The target is an IclR family transcriptional regulator from Pseudomonadota, possibly a single domain of it. Its site includes a strand running from L134 to I136, the neighbouring W132 and P133, a loop around A208, and a patch from P233 to R236. The binder is an 86-residue minibinder with helices and a short strand.

Target sequence: MEHDQTPTADDSTPAGSAILRAMRVMEAIASTEVPPQLADICKTVGLPKPTVFRILATLEAAGLVGREPGSKRYHCGRRLSALAGNVLLNSPTRAARHAILEELVEHTGETCNLTIPNGNAVIYLDRVETAWPLRIALGAGSSVPLHASASGKLFLAHMPKRSRERFIRQSPLVRHTRKTLTDAGALAAELDRVRDQGYATDDEEYLAGICCLAVPVHDPDGRVIAALAMHAPVPRLPLTDAMQFLPAMQLAAEAMAQTIDWSAT

Starting binder: MIEQVEEMMRIFEYFREILERGDDEILDQALSNYEFDPSSFDGRDPEDRELAQEVARLFERAMQTSDRDTRKELFEQMFEILDRLM

Computed backbone of the complex, before any changes:
Amino acid sequence: MEHDQTPTADDSTPAGSAILRAMRVMEAIASTEVPPQLADICKTVGLPKPTVFRILATLEAAGLVGREPGSKRYHCGRRLSALAGNVLLNSPTRAARHAILEELVEHTGETCNLTIPNGNAVIYLDRVETAWPLRIALGAGSSVPLHASASGKLFLAHMPKRSRERFIRQSPLVRHTRKTLTDAGALAAELDRVRDQGYATDDEEYLAGICCLAVPVHDPDGRVIAALAMHAPVPRLPLTDAMQFLPAMQLAAEAMAQTIDWSAT
Amino acid sequence: MIEQVEEMMRIFEYFREILERGDDEILDQALSNYEFDPSSFDGRDPEDRELAQEVARLFERAMQTSDRDTRKELFEQMFEILDRLM
Repeated sequence: MEHDQTPTADDSTPAGSAILRAMRVMEAIASTEVPPQLADICKTVGLPKPTVFRILATLEAAGLVGREPGSKRYHCGRRLSALAGNVLLNSPTRAARHAILEELVEHTGETCNLTIPNGNAVIYLDRVETAWPLRIALGAGSSVPLHASASGKLFLAHMPKRSRERFIRQSPLVRHTRKTLTDAGALAAELDRVRDQGYATDDEEYLAGICCLAVPVHDPDGRVIAALAMHAPVPRLPLTDAMQFLPAMQLAAEAMAQTIDWSAT
Repeated sequence: MIEQVEEMMRIFEYFREILERGDDEILDQALSNYEFDPSSFDGRDPEDRELAQEVARLFERAMQTSDRDTRKELFEQMFEILDRLM
């Protein structure tokens, strides 16, 4: 039997081990829409404040949790978000997820993808390309600006209000095209509309000649956890015509939600 | 197959319109965001496959130059080939 760790006095049960305590703290942070404070986490995990404080300090140093400057509220760190993305990318339900995208692309005729947020960036989890010979060039999947892409605006619109307002105030709203929203007021109004209507669009705001329609994928608690997007060449499928596919995309997003299971039960 | 050629002609006309407006920076950006995959023509006869490969080469050259007169000539050649693929 391998012994590479000495448990504390509270480790007489699985719930008391240092590793499992750290997992419960991370789960408590990840499971709430409003970033919790130390006291909130202590109530959720049933651990003394000094214990939770030390765990949080360790997790923060490791990039697994974070805090905004001057804030006492904890959020998931970029390292934890990346781990979650890798789990989804390699999950046993990948084939079912991919099949949903294939059916959607067969129906729409245009490239569709599934993305998740990671900090101020978007990570591509899956993609199925159009069968058309002339198509959108799919370069190396790097960060996509949140303010100029349909998926990015969808994620911004559904962030906690304080986080969204901070992004609008502090981020350089880099102009990518003549249509990019570079005014903070205009972006704020756009994000309000995205929340109200339940989808986001990008009419050449990020890439000239390309339009995009994005719909949210919800977890069981109704939180937006991913975006399902269709990207099309404007001359082939102008955004006004792309809107005919909104119901099909929404149904596909509901099916996508059924393939994602993050419950630890 | 004829649908694919008709759609390509529509997209190339879109690029030609940008070129005629003199919007060189927009054209550079738009061209770089598209790619042509000639493999959709692999089931056609050898002449059609070669024509599709030539369109792909011309499209790549149009992306690699910023000279307006050269781009105009390249698009004219691509339209001529697409007419033959119809």

All structures and outcomes here come from computation, not from experiment. Residues numbered above 100 belong to the target, and the rest to the binder. Each candidate is built on and compared with the current lead, initially the starting binder.

## Candidate 1

Q: What happens with I11E in the first helix, Y34W in the strand and D37E just beyond it?

A: Computed binding goes down sharply, so the mutations are dropped. E11 gains a salt bridge with R236 but leaves P235, and it puts a charge against nonpolar L134. W34 loses tyrosine's hydrogen bond to the G209 backbone, and E37 loses the salt bridge with R135. Any of these could contribute.

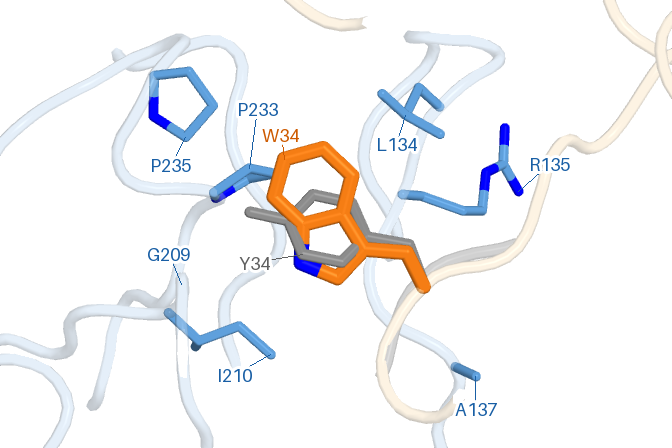
Y34W near target L134, G209, P233 and P235, with the old side chain gray, the new one orange and target residues blue. Here and below, any dashes link polar atoms that lie close in one sampled model; some don't hold up in repeat predictions, and the text doesn't count them.

## Candidate 2

Q: How does the binder fare with Y14L in the first helix and E35W in the strand?

A: It is expected to be a much weaker binder, and the lead stands. L14 touches G209 and P235, as tyrosine does. W35 escapes the like charge of E129 but loses contact with A137. Elsewhere, binder N33 loses its hydrogen bond to the A208 backbone, suggesting a disturbed fit.

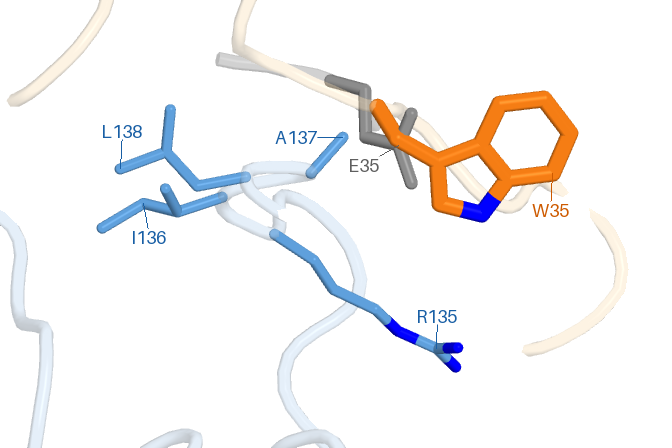
E35W beside target R135, I136, A137 and L138.

## Candidate 3

Q: What does D37N do in the loop after the strand?

A: Computed binding holds about level, and D37 stays. Asparagine gives up the salt bridge with R135 but still rests against it and keeps the backbone hydrogen bond to P133. The charge pair appears dispensable.

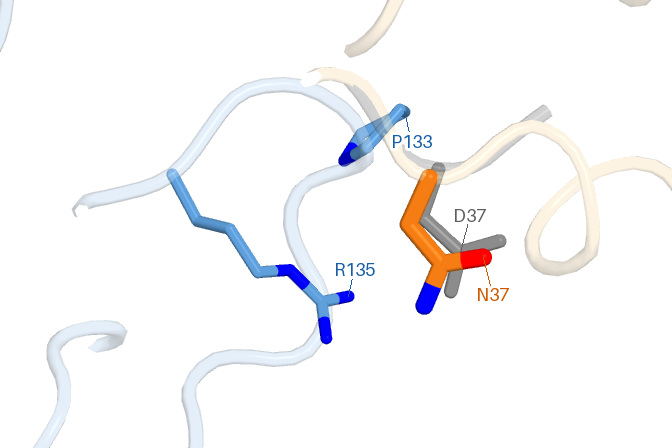
D37N with target P133 and R135.

## Candidate 4

Q: And A30E, in the second helix?

A: The modelled interface is about as good as before, so the lead is unchanged. Glutamate extends alanine's contact with A208 to G209 but approaches the negative E204, while binder Y34 loses its hydrogen bond to G209. Gains and losses may cancel.

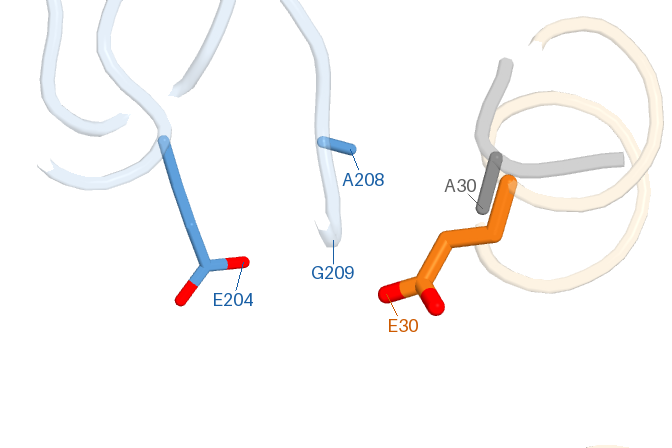
A30E with target E204, A208 and G209.

## Candidate 5

Q: What does E35W do alone?

A: It is predicted to diminish binding and is discarded. Tryptophan keeps the backbone hydrogen bond to R135 and the contacts with R135 and A137, so the contacts offer no clear cause. The drop is smaller than in candidate 2, suggesting that Y14L adds to the loss there.

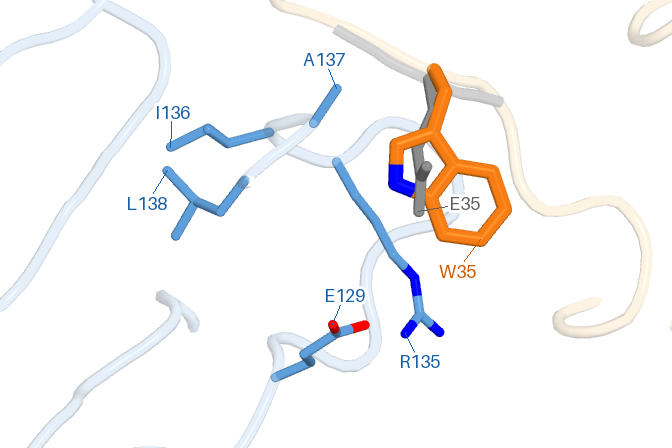
E35W among target E129, R135, A137 and L138.

## Candidate 6

Q: What follows from shortening a first-helix side chain with E7D?

A: The modelled interface improves, and this becomes the current lead. Both acids lie against W132 and R236, but only aspartate forms a salt bridge with R236. The shorter chain probably places its carboxylate better for the arginine.

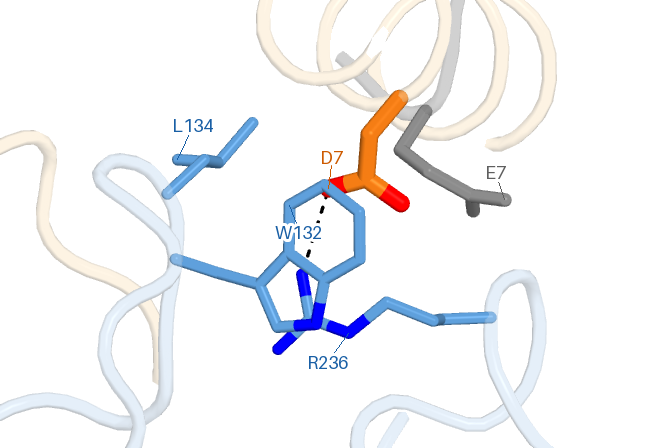
E7D with target W132, L134 and R236.

## Candidate 7

Q: How do I11L, Y34F and E35Q work together?

A: The trio is expected to reduce affinity and is set aside. L11 adds contact with P233, but F34 lacks the hydroxyl that bonds to G209. In the current lead, E35 makes a salt bridge with R135 and a hydrogen bond to the L138 backbone, and Q35 makes neither. Lost polar contacts may outweigh the added packing.

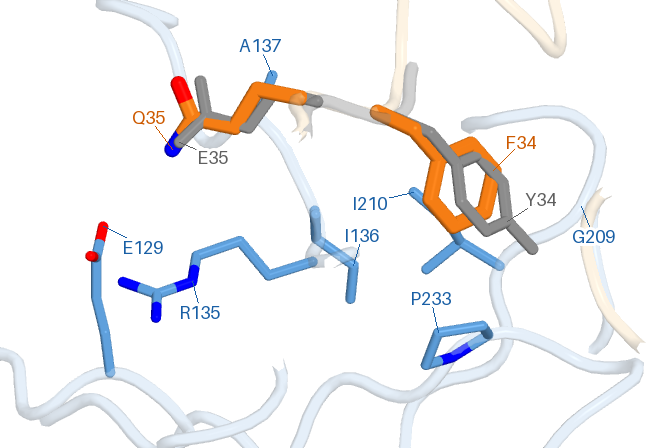
Y34F and E35Q near target E129, R135, A137, G209 and P233.

## Candidate 8

Q: What about E3P, near the binder's N-terminus, with Y34L?

A: Predicted binding barely moves, and neither is kept. Position 3 only grazes W132 with either residue. L34 lets go of G209 but still sits against P233, so tyrosine's hydrogen bond seems not to be essential.

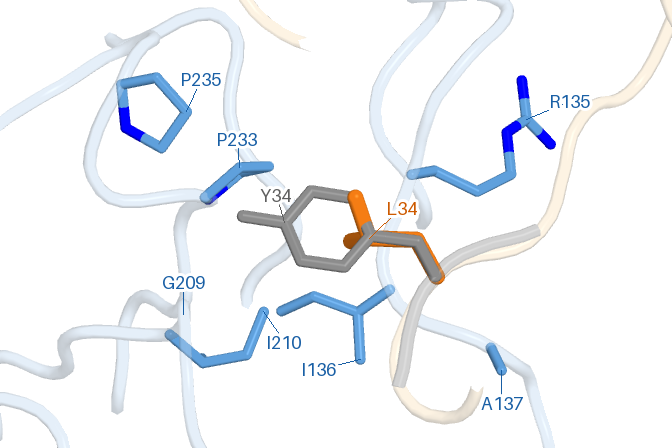
Y34L near target G209, I210, P233 and P235.

## Candidate 9

Q: What comes of Q4L and A30V in the helices, plus S40P in a loop?

A: Computed binding goes up, and all three join D7 in the current lead. The partners stay the same: W132 and P133 for L4, A208 for V30, and P133 for P40. Greasier side chains plausibly cover these nonpolar surfaces better, and proline may stiffen the loop, though no single mutation can be credited.

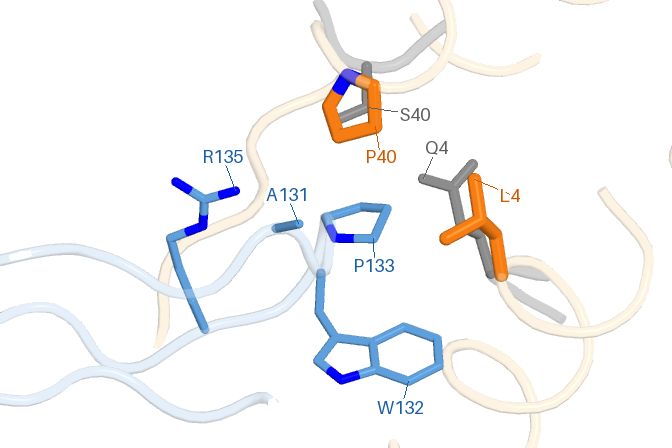
Q4L and S40P around target W132 and P133.

## Candidate 10

Q: Where do E3D, E35R and P40E take the design?

A: They are predicted to leave binding much as it is, and the lead stays. R35 forms a salt bridge with E129 but now meets the like charge of R135, apparently trading one repulsion for another. D3 still just brushes W132, and E40 still touches P133.

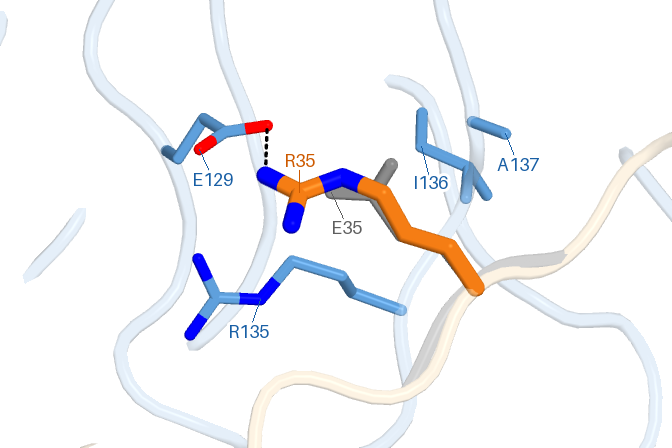
E35R with target E129, R135 and A137.

## Candidate 11

Q: What is the effect of V30N in the second helix?

A: The modelled interface deteriorates, so valine remains. Both residues touch A208, and the contacts do not explain the loss. A short polar amide may suit that surface poorly, but polarity alone is unlikely to be the reason, since glutamate is tolerated in candidate 4.

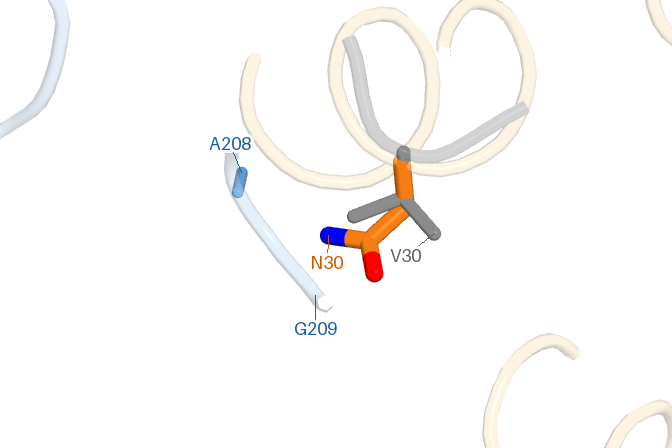
V30N beside target A208 and G209.

## Candidate 12

Q: How does the first helix take M8L and I11H?

A: Expected affinity is roughly unchanged, and the pair is not adopted. Histidine keeps isoleucine's contacts with L134 and P235 and also reaches P233 and R236. Meanwhile, L8 leaves P133 and binder F12 leaves L134, perhaps offsetting the broader coverage.

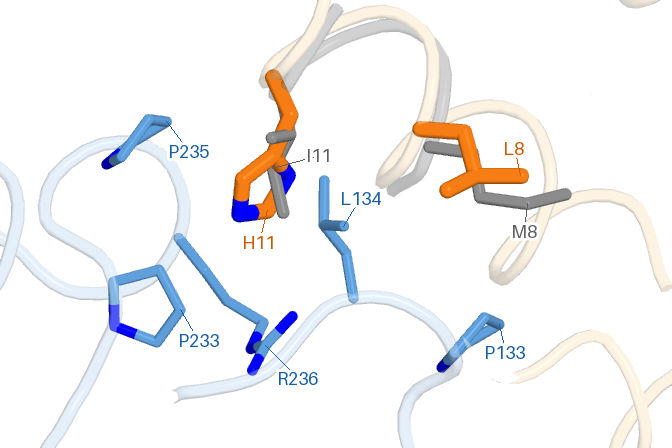
I11H and M8L with target P133, L134, P233, P235 and R236.

## Candidate 13

Q: What if I11Q is paired with F36I in the strand?

A: This is expected to be a weaker binder, and the lead holds. Q11 sets a flexible amide against L134 and P235 without gaining partners. I36 keeps L134 but no longer reaches P133 as the phenyl ring does. Either mutation could weaken the nonpolar packing.

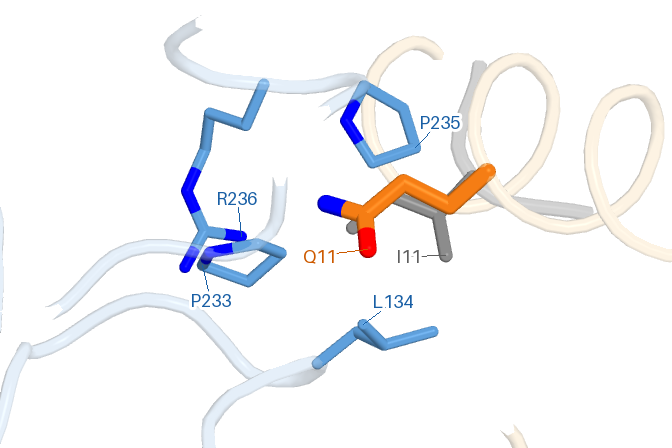
I11Q near target L134, P233, P235 and R236.

## Candidate 14

Q: What do two aromatic mutations, E35Y and D37W, bring?

A: They are predicted to diminish binding and are left behind. Y35 hydrogen-bonds to E129 and adds contact with I136, while W37 forfeits the salt bridge with R135. Since D37N loses that bridge at little predicted cost, bulk along the strand is a likelier cause.

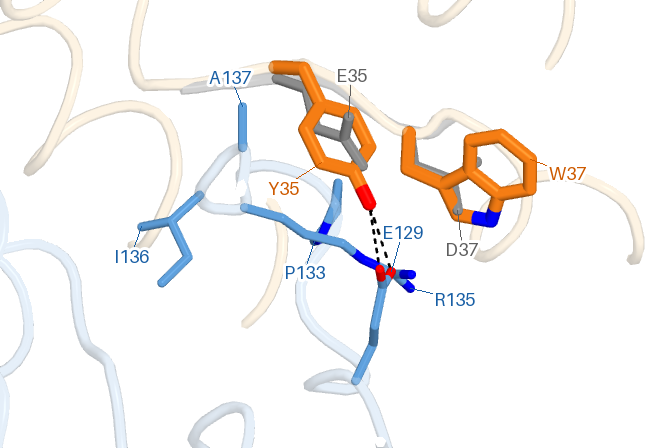
E35Y and D37W along target E129, P133, R135 and I136.

## Candidate 15

Q: What results from I11H with I26K in the second helix?

A: The pair is expected to enhance affinity and becomes the current lead. H11 again spans L134, P233, P235 and R236. Whereas I26 rests against R178, K26 forms a salt bridge with E204, and binder D23 and E25 pair with R178. Comparison with candidate 12 points toward these charge pairs, but that candidate also carries M8L, so the credit remains shared.

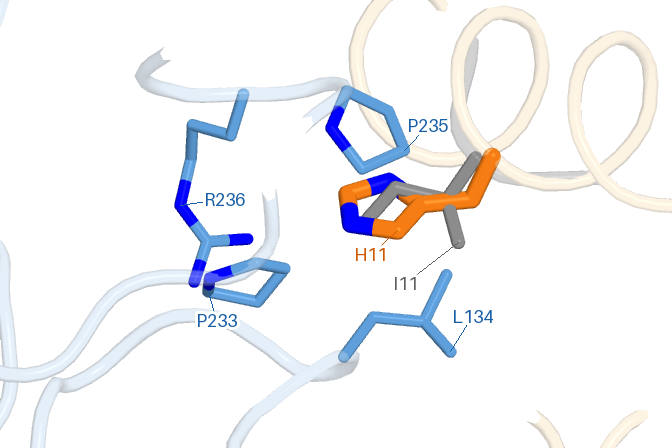
I11H with target L134, P233, P235 and R236.

## What the target wants

Candidate 15 is the best design overall, carrying Q4L, E7D, I11H, I26K, A30V and S40P. It is predicted to bind far better than the starting binder, and its modelled interface is confident.

Final binder: MIELVEDMMRHFEYFREILERGDDEKLDQVLSNYEFDPSPFDGRDPEDRELAQEVARLFERAMQTSDRDTRKELFEQMFEILDRLM

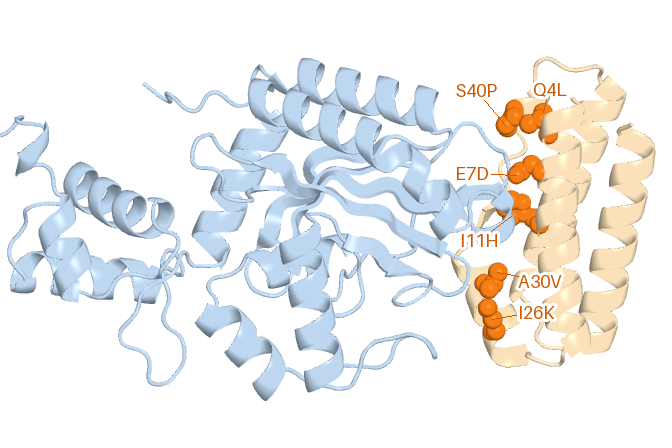
The whole final complex, with the target pale blue, the binder pale orange and side chains that differ from the start as orange spheres.

The predictions favor a binder whose backbone pairs with the target strand, with N33, E35 and D37 hydrogen-bonding to A137, R135 and P133. Around that pairing, they favor nonpolar cover: L4 on W132 and P133, F36 on P133 and L134, and V30 on A208. Y14 lies on P235 and Y34 on P233, while histidine or isoleucine at 11 covers L134 and P235. The favored charges are aspartate at 7 for R236, lysine at 26 for E204, and acids at 23 and 25 for R178.

Positions 3 and 40 appear tolerant, as does the loss of charge at 37. The predictions disfavor tryptophan at 35 and asparagine at 30. Less certainly, because they are seen only in combinations, they also disfavor glutamate or glutamine at 11, leucine at 14, isoleucine at 36 and added aromatic bulk in and beside the strand.